User: The target is UPF0102 protein DCZ84_01225 from the Parcubacteria group: MSDTKKQKIGALGEEHVATELIRRGHKIVDRNYCKPWGELDIVSMHENCIHFIEVKTVTRVTSSPHDYEAFENIHPWKRKRLGRIVRTYLLDKRIGDSIDWQIDAVSVTLDPDGGLLAMDFLEDIIL

The starting minibinder is: QDAFFNRDSPEYRRISALARRLIRRAEAERRRRGSTERIDRRLRRLYFLQELLREVAYEPNPDDELFLIVHHIRRIARQQ

Predicted complex (target, then binder):
Amino acid sequence: MSDTKKQKIGALGEEHVATELIRRGHKIVDRNYCKPWGELDIVSMHENCIHFIEVKTVTRVTSSPHDYEAFENIHPWKRKRLGRIVRTYLLDKRIGDSIDWQIDAVSVTLDPDGGLLAMDFLEDIIL
Amino acid sequence: QDAFFNRDSPEYRRISALARRLIRRAEAERRRRGSTERIDRRLRRLYFLQELLREVAYEPNPDDELFLIVHHIRRIARQQ
């Protein structure tokens, strides 16, 4: 299977998350912010708080529900990478100390045809 | 921002002391009022952060990870 299909599945998952965030009253500020040392999937603003949202998209036949839970018990290298990209973002966008932020993880499960089967939010996680 | 990433630094000591204080307050509340989802979640998060603080103090390049840890501790403190 080509990288193009994996890219389409990931992009579809992110679109589902972005749509749900807007329904919840979030304003999407950035998407796919990328630097050589890390990336942020979705950045949103809700109730004067920045949300750094990490999206994991899986298909039903190839996925485990447990992938979602891994976000709460993160390996040190992932924390270092995330810390670096979050710091980069805050400096790049000149975000001051008065604006709070949190990290959320969202697991998206799609059927083989790309239909949405499940979306699970884990809000304000410690990565 | 000097020496913050050193277990002997005043900044590291201050954030470590804050974590300990928050834990003691939450534990006292749980003893008085019993377990709730809110207090148990707060304690799980604080215990985890305290563990991460101890681990990061011995890492050669702790800055990016410590940034997250300090942020989370301070955020919990603001939530009372």
């Amino acid at each position: 299977m080509s990288d193009t299909k994996k890219q389409k599945i990931g992009a579809l998952g992110e679109e589902h998350v972005a749509t749900e965030l807007i329904r919840r009253g979030h304003k999407i500020v950035d998407r796919n912010y990328c630097k050589p040392w890390g990336e942020l999937d979705i950045v949103s603003m809700h109730e004067n708080c920045i949300h750094f949202i990490e999206v994991k998209t899986v298909t039903r036949v190839t996925s485990s529900p447990h992938d979602y839970e891994a976000f709460e018990n993160i390996h040190p290298w992932k924390r270092k990478r995330l810390g670096r990209i979050v710091r980069t973002y805050l400096l790049d966008k000149r975000i001051g100390d008065s604006i709070d932020w949190q990290i959320d993880a969202v697991s998206v499960t799609l059927d083989p045809d790309g239909g949405l089967l499940a979306m699970d939010f884990l809000e304000d996680i410690i990565l | 921002q000097d020496a913050f990433f050193n277990r002997d630094s005043p900044e590291y000591r201050r954030i470590s002391a804050l974590a300990r204080r928050l834990i003691r307050r939450a534990e006292a509340e749980r003893r008085r009022r019993g377990s709730t989802e809110r207090i148990d979640r707060r304690l799980r998060r604080l215990y985890f952060l305290q563990e991460l603080l101890r681990e990061v103090a011995y890492e050669p390049n702790p800055d990016d990870e410590l940034f997250l840890i300090v942020h989370h501790i301070r955020r919990i403190a603001r939530q009372q």

Model: No binder here has been made or tested; all structures and binding effects are computed.

User: The first step changes binder asparagine 61 to phenylalanine, phenylalanine 67 to aspartate and arginine 75 to lysine. Asn61's backbone hydrogen-bonds to target Lys80, Phe67 rests against target Val86, Arg87 and Trp101, and Arg75 engages target Asp100, Gln102 and Asp124. Does this affect binding at all?

Model: Yes, it greatly weakens predicted binding, leaving no reliable pose. Putting charge on a hydrophobic patch may contribute. The start remains the template, the best design so far.

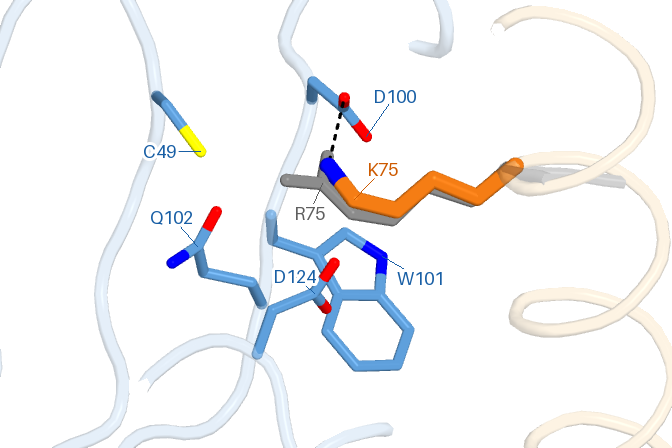
Arginine 75 to lysine, with the old side chain gray, the new orange, and target residues including Asp100 and Asp124 blue. Throughout, dashed lines are the polar contacts of just the one model drawn; the text counts only contacts that most of the models share.

User: Would changing arginine 41 to glutamine and arginine 75 to glutamate improve the template? Arg41 grazes target Glu123 and Asp124; Arg75 pairs with both target aspartates.

Model: No, it is a large predicted setback, with no dependable pose. Those aspartates plausibly repel glutamate, though neither substitution is isolated.

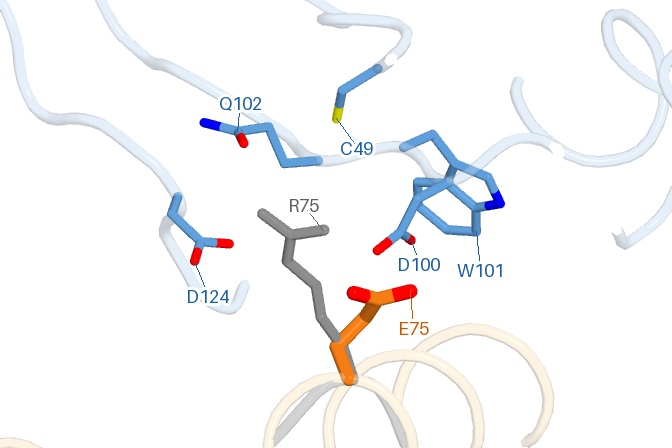
Arginine 75 to glutamate, overlaid on the template's pose, near target Asp100 and Asp124.

User: Is binding gained or reduced by changing only that peripheral arginine 41 to glutamate?

Model: Neither; predicted binding is about unchanged, and the template stays. Glu41 finds no lasting contact and binder Arg45 loses its salt bridge to target Asp124, apparently at little cost.

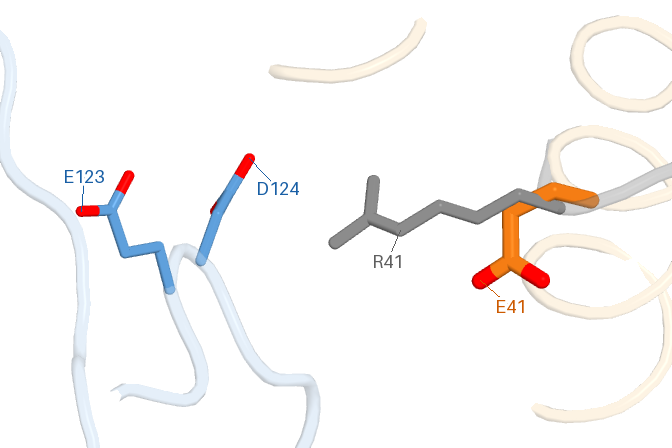
Arginine 41 to glutamate beside target Glu123 and Asp124.

User: Would aspartate 64 to proline, leucine 68 to asparagine and arginine 75 to lysine make binding worse or better? Asp64 pairs with target Arg87, Leu68 contacts target Arg79, Leu82, Gly83 and Trp101, and Arg75 bridges the target aspartates.

Model: Much worse, by prediction. Pro64 touches target Arg84, Asn68 makes only faint contacts, and Lys75 bonds to target Asp124 and Trp101 but loses Asp100. Lost hydrophobic packing and altered helix geometry may both matter.

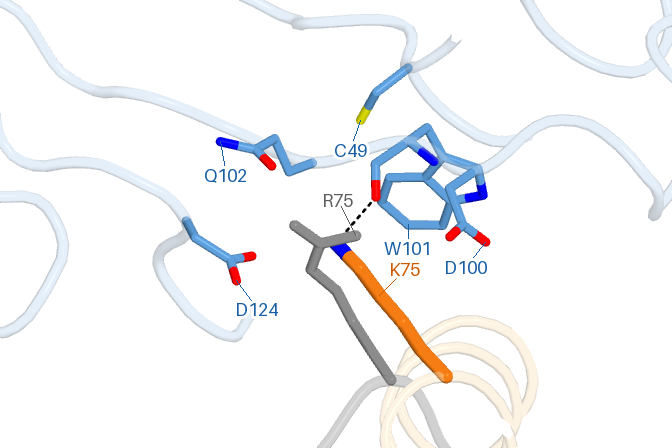
Arginine 75 to lysine among target Asp100, Trp101 and Asp124.

User: Should changing asparagine 61 to aspartate, in the loop contacting target Lys80, worsen binding?

Model: No, it is predicted to bind better and becomes the template. The backbone hydrogen bond persists, so the gain may come from negative charge near a basic target helix.

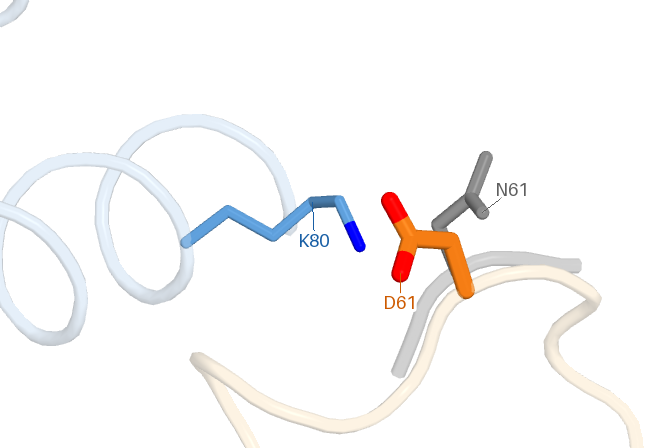
Asparagine 61 to aspartate beside target Lys80.

User: Does changing proline 62 to alanine, phenylalanine 67 to tyrosine and histidine 71 to phenylalanine sacrifice strength? Pro62 brushes target Lys80; both rings contact target Trp101, with His71 hydrogen-bonding to its backbone.

Model: Yes, predicted strength falls sharply, and the pose is uncertain. Phenylalanine cannot make histidine's side-chain hydrogen bonds, and tyrosine's hydroxyl may fit poorly.

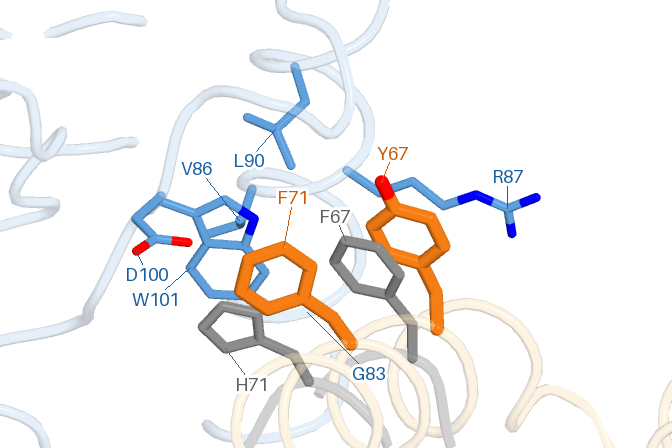
Phenylalanine 67 to tyrosine and histidine 71 to phenylalanine near target Val86, Arg87 and Trp101.

User: Does phenylalanine 67 to asparagine alone do anything? The ring covers target Gly83, Val86, Arg87 and Trp101.

Model: Yes, it greatly weakens modelled binding. Asn67 only skims target Arg87, and neighboring binder residues lose some packing. This patch probably needs a large nonpolar side chain.

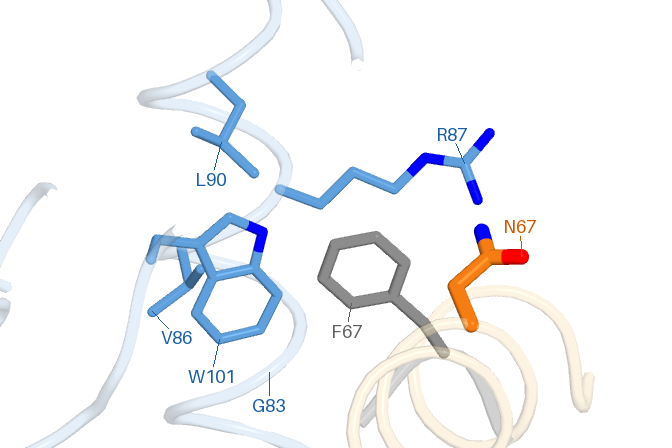
Phenylalanine 67 to asparagine facing target Val86, Arg87 and Trp101.

User: Would glutamate 55 to phenylalanine, histidine 72 to methionine and arginine 78 to histidine improve the template? They currently contact target Arg79, Ile126 and Asp100, respectively.

Model: No, the prediction is a major setback. Met72 reaches target Ile126 and Leu127, but the salt bridges from binder positions 55 and 78 vanish, perhaps outweighing the extra packing.

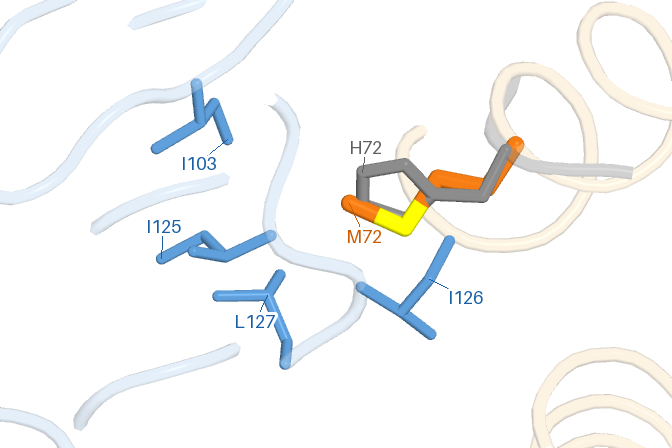
Histidine 72 to methionine near target Ile126 and Leu127.

User: Is binding gained or reduced with phenylalanine 48 to arginine and proline 62 to alanine? Phe48 leans on target Ile126; Pro62 grazes target Lys80.

Model: Gained, in the prediction, and both enter the template. Arg48 hydrogen-bonds to target Leu127's backbone, possibly offsetting its closeness to the target's positive Arg79. Ala62 remains peripheral, but the credit cannot be divided.

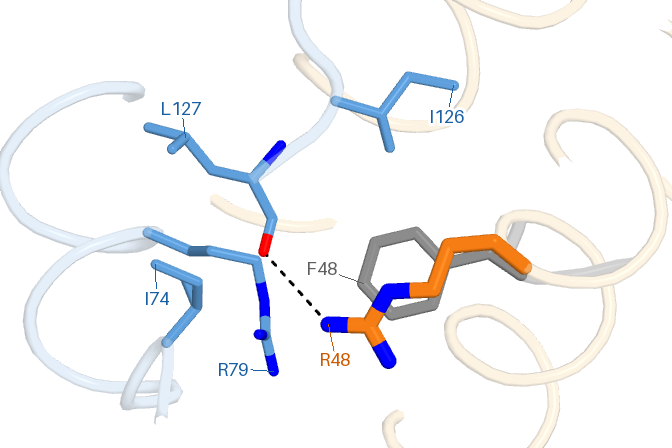
Phenylalanine 48 to arginine near target Arg79, Ile126 and Leu127.

User: Would arginine 45 to tyrosine and alanine 62 to arginine make binding worse or better? Arg45 holds target Asp124 and touches Ile126; Ala62 brushes target Lys80.

Model: Worse, as modelled. Tyr45 keeps target Ile126 but loses the salt bridge and hydrogen bond to Asp124, while Arg62 approaches the like charge of target Arg79. Either could hurt.

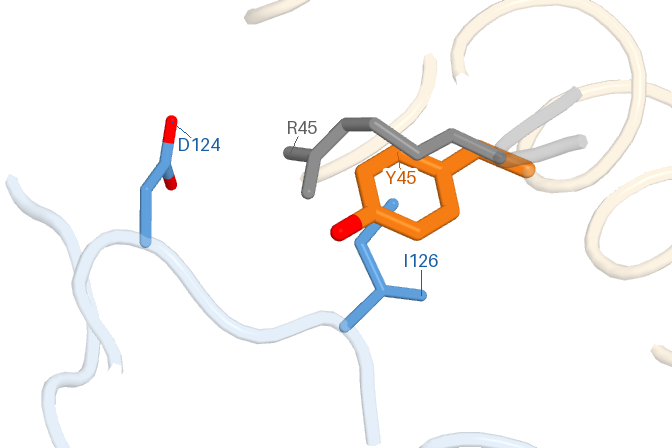
Arginine 45 to tyrosine beside target Asp124 and Ile126.

User: Should a variant with phenylalanine 67 to leucine and arginine 75 to tyrosine bind worse? Phe67 now contacts target Arg87, Leu90 and Trp101; Arg75 engages target Asp100, Gln102 and Asp124.

Model: Yes, far worse than the template, by prediction. The pose shifts, Leu67 retains only target Arg87, and Tyr75 lies against target Ser98, Ile99 and Asp100 without salt bridges. Two anchors are probably weakened together.

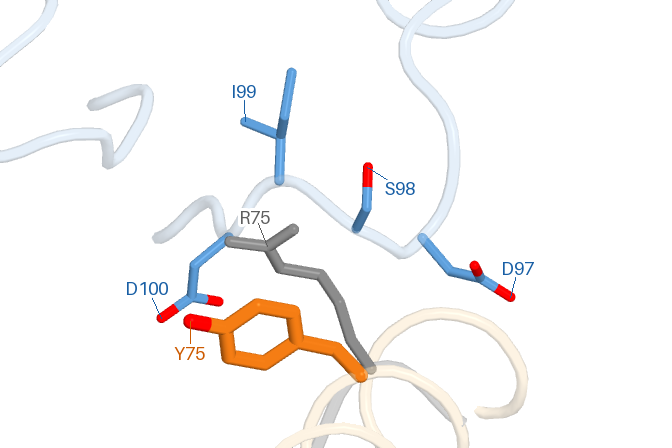
Arginine 75 to tyrosine near target Ser98, Ile99 and Asp100, with the old binder overlaid on the new pose.

User: Does changing arginine 25 to alanine, glutamate 65 to asparagine and isoleucine 73 to valine sacrifice strength? Only Glu65 makes steady contacts, including salt bridges to target Arg79 and Lys80.

Model: Yes, predicted strength drops. Asn65 still contacts both, without charge pairing, and binder Leu52 leaves target Arg79. The other substitutions might affect the binder's fold, so the cause is unresolved.

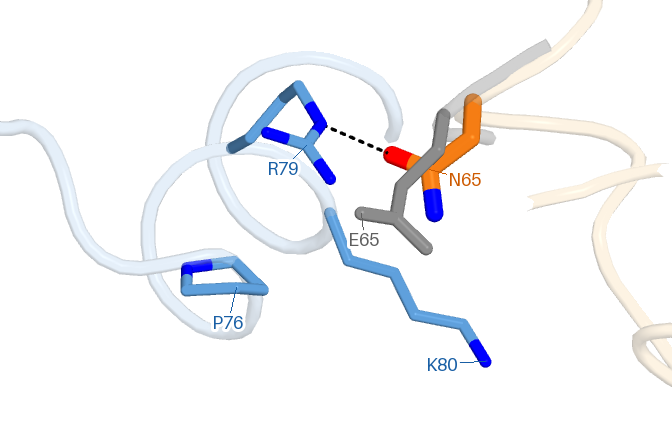
Glutamate 65 to asparagine near target Pro76, Arg79 and Lys80.

User: Do isoleucine 39 to valine, arginine 44 to serine and aspartate 64 to glycine affect binding at all? Only Asp64 steadily touches the target, at Lys80, Gly83, Arg84 and Arg87.

Model: Yes, they strengthen predicted binding and join the template. Gly64 makes only light contact, while binder Asp61 gains a backbone hydrogen bond and Asp63 a salt bridge, both to target Arg84. Removing a side chain may let these neighbors settle closer, though this step does not isolate glycine.

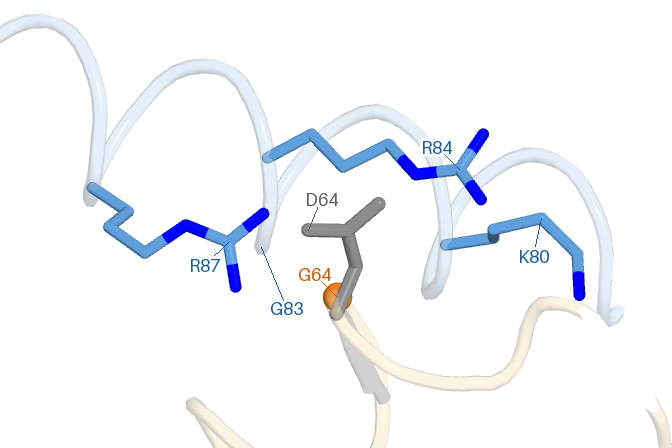
Aspartate 64 to glycine facing target Lys80, Gly83, Arg84 and Arg87.

User: Would glutamate 59 to aspartate improve the template? This loop residue forms a salt bridge with target Lys80.

Model: No, it is predicted to be a lateral change and is not kept. The shorter Asp59 hardly reaches target Lys80, suggesting that bridge is dispensable.

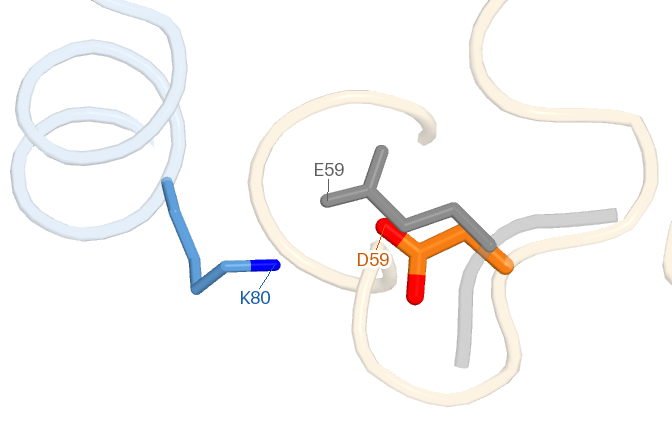
Glutamate 59 to aspartate beside target Lys80.

User: Is binding gained or reduced with glutamate 65 to threonine and histidine 72 to asparagine? Glu65 pairs with target Arg79 and Lys80; His72 touches target Ile126.

Model: Neither; computed binding is similar, so the template stays. Thr65 rests against target Arg79 and Asn72 against target Ile126, which apparently suffices.

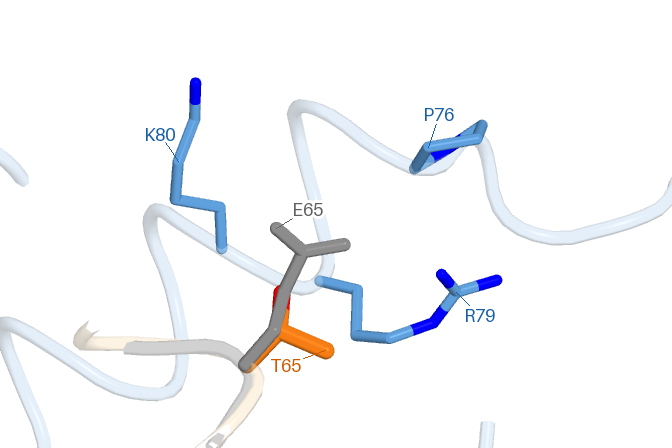
Glutamate 65 to threonine near target Pro76, Arg79 and Lys80.

User: Would glutamate 65 to threonine alone, at that same charged contact, be worse or better?

Model: Neither, by prediction, and it is not adopted. Thr65 again touches target Arg79 without salt bridges, so lost charge alone probably does not explain the setback involving Asn65.

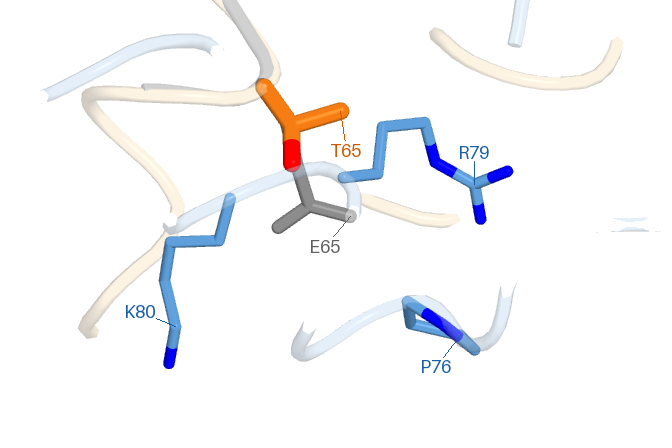
Glutamate 65 to threonine facing target Arg79 and Lys80.

User: Should histidine 72 to asparagine alone, against target Ile126, worsen binding?

Model: No, expected binding is about the same, and the template stands. Asn72 only brushes target Asp124, Ile125 and Ile126, suggesting histidine's packing adds little.

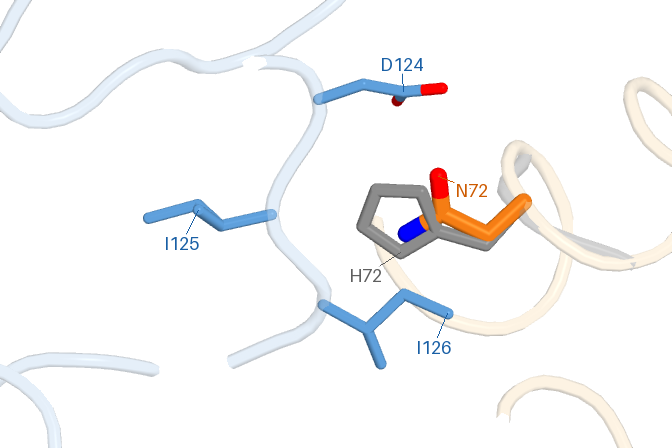
Histidine 72 to asparagine near target Asp124, Ile125 and Ile126.

User: Which design is best overall, and what does this target want?

Model: The best carries Val39, Ser44, Arg48, Asp61, Ala62 and Gly64, and is predicted to bind far better than the start: QDAFFNRDSPEYRRISALARRLIRRAEAERRRRGSTERVDRRLSRLYRLQELLREVAYEPDADGELFLIVHHIRRIARQQ

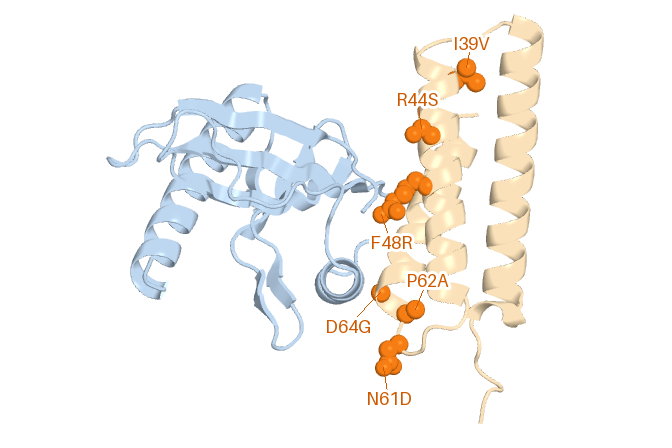
The final complex, with the target pale blue, the binder pale orange and side chains differing from the start as orange spheres.

The predictions favor a hydrophobic center on the binder's third helix, with Phe67 against target Val86, Arg87, Leu90 and Trp101. Binder Leu68 and His71 beside it, and Arg75 between target Asp100 and Asp124, also appear important, although their evidence comes from combined substitutions.

Around that center, they favor complementary polar groups: binder Arg45 and Arg78 toward the target aspartates, Arg48 toward target Leu127's backbone, and Glu55, Asp61 and Asp63 toward the target's basic helix, with room for glycine at 64. Binder positions 41, 59, 65 and 72 tolerate some change. The predictions disfavor smaller or more polar replacements at 67 and 68, replacing Arg75, and exchanging edge salt bridges for uncharged rings.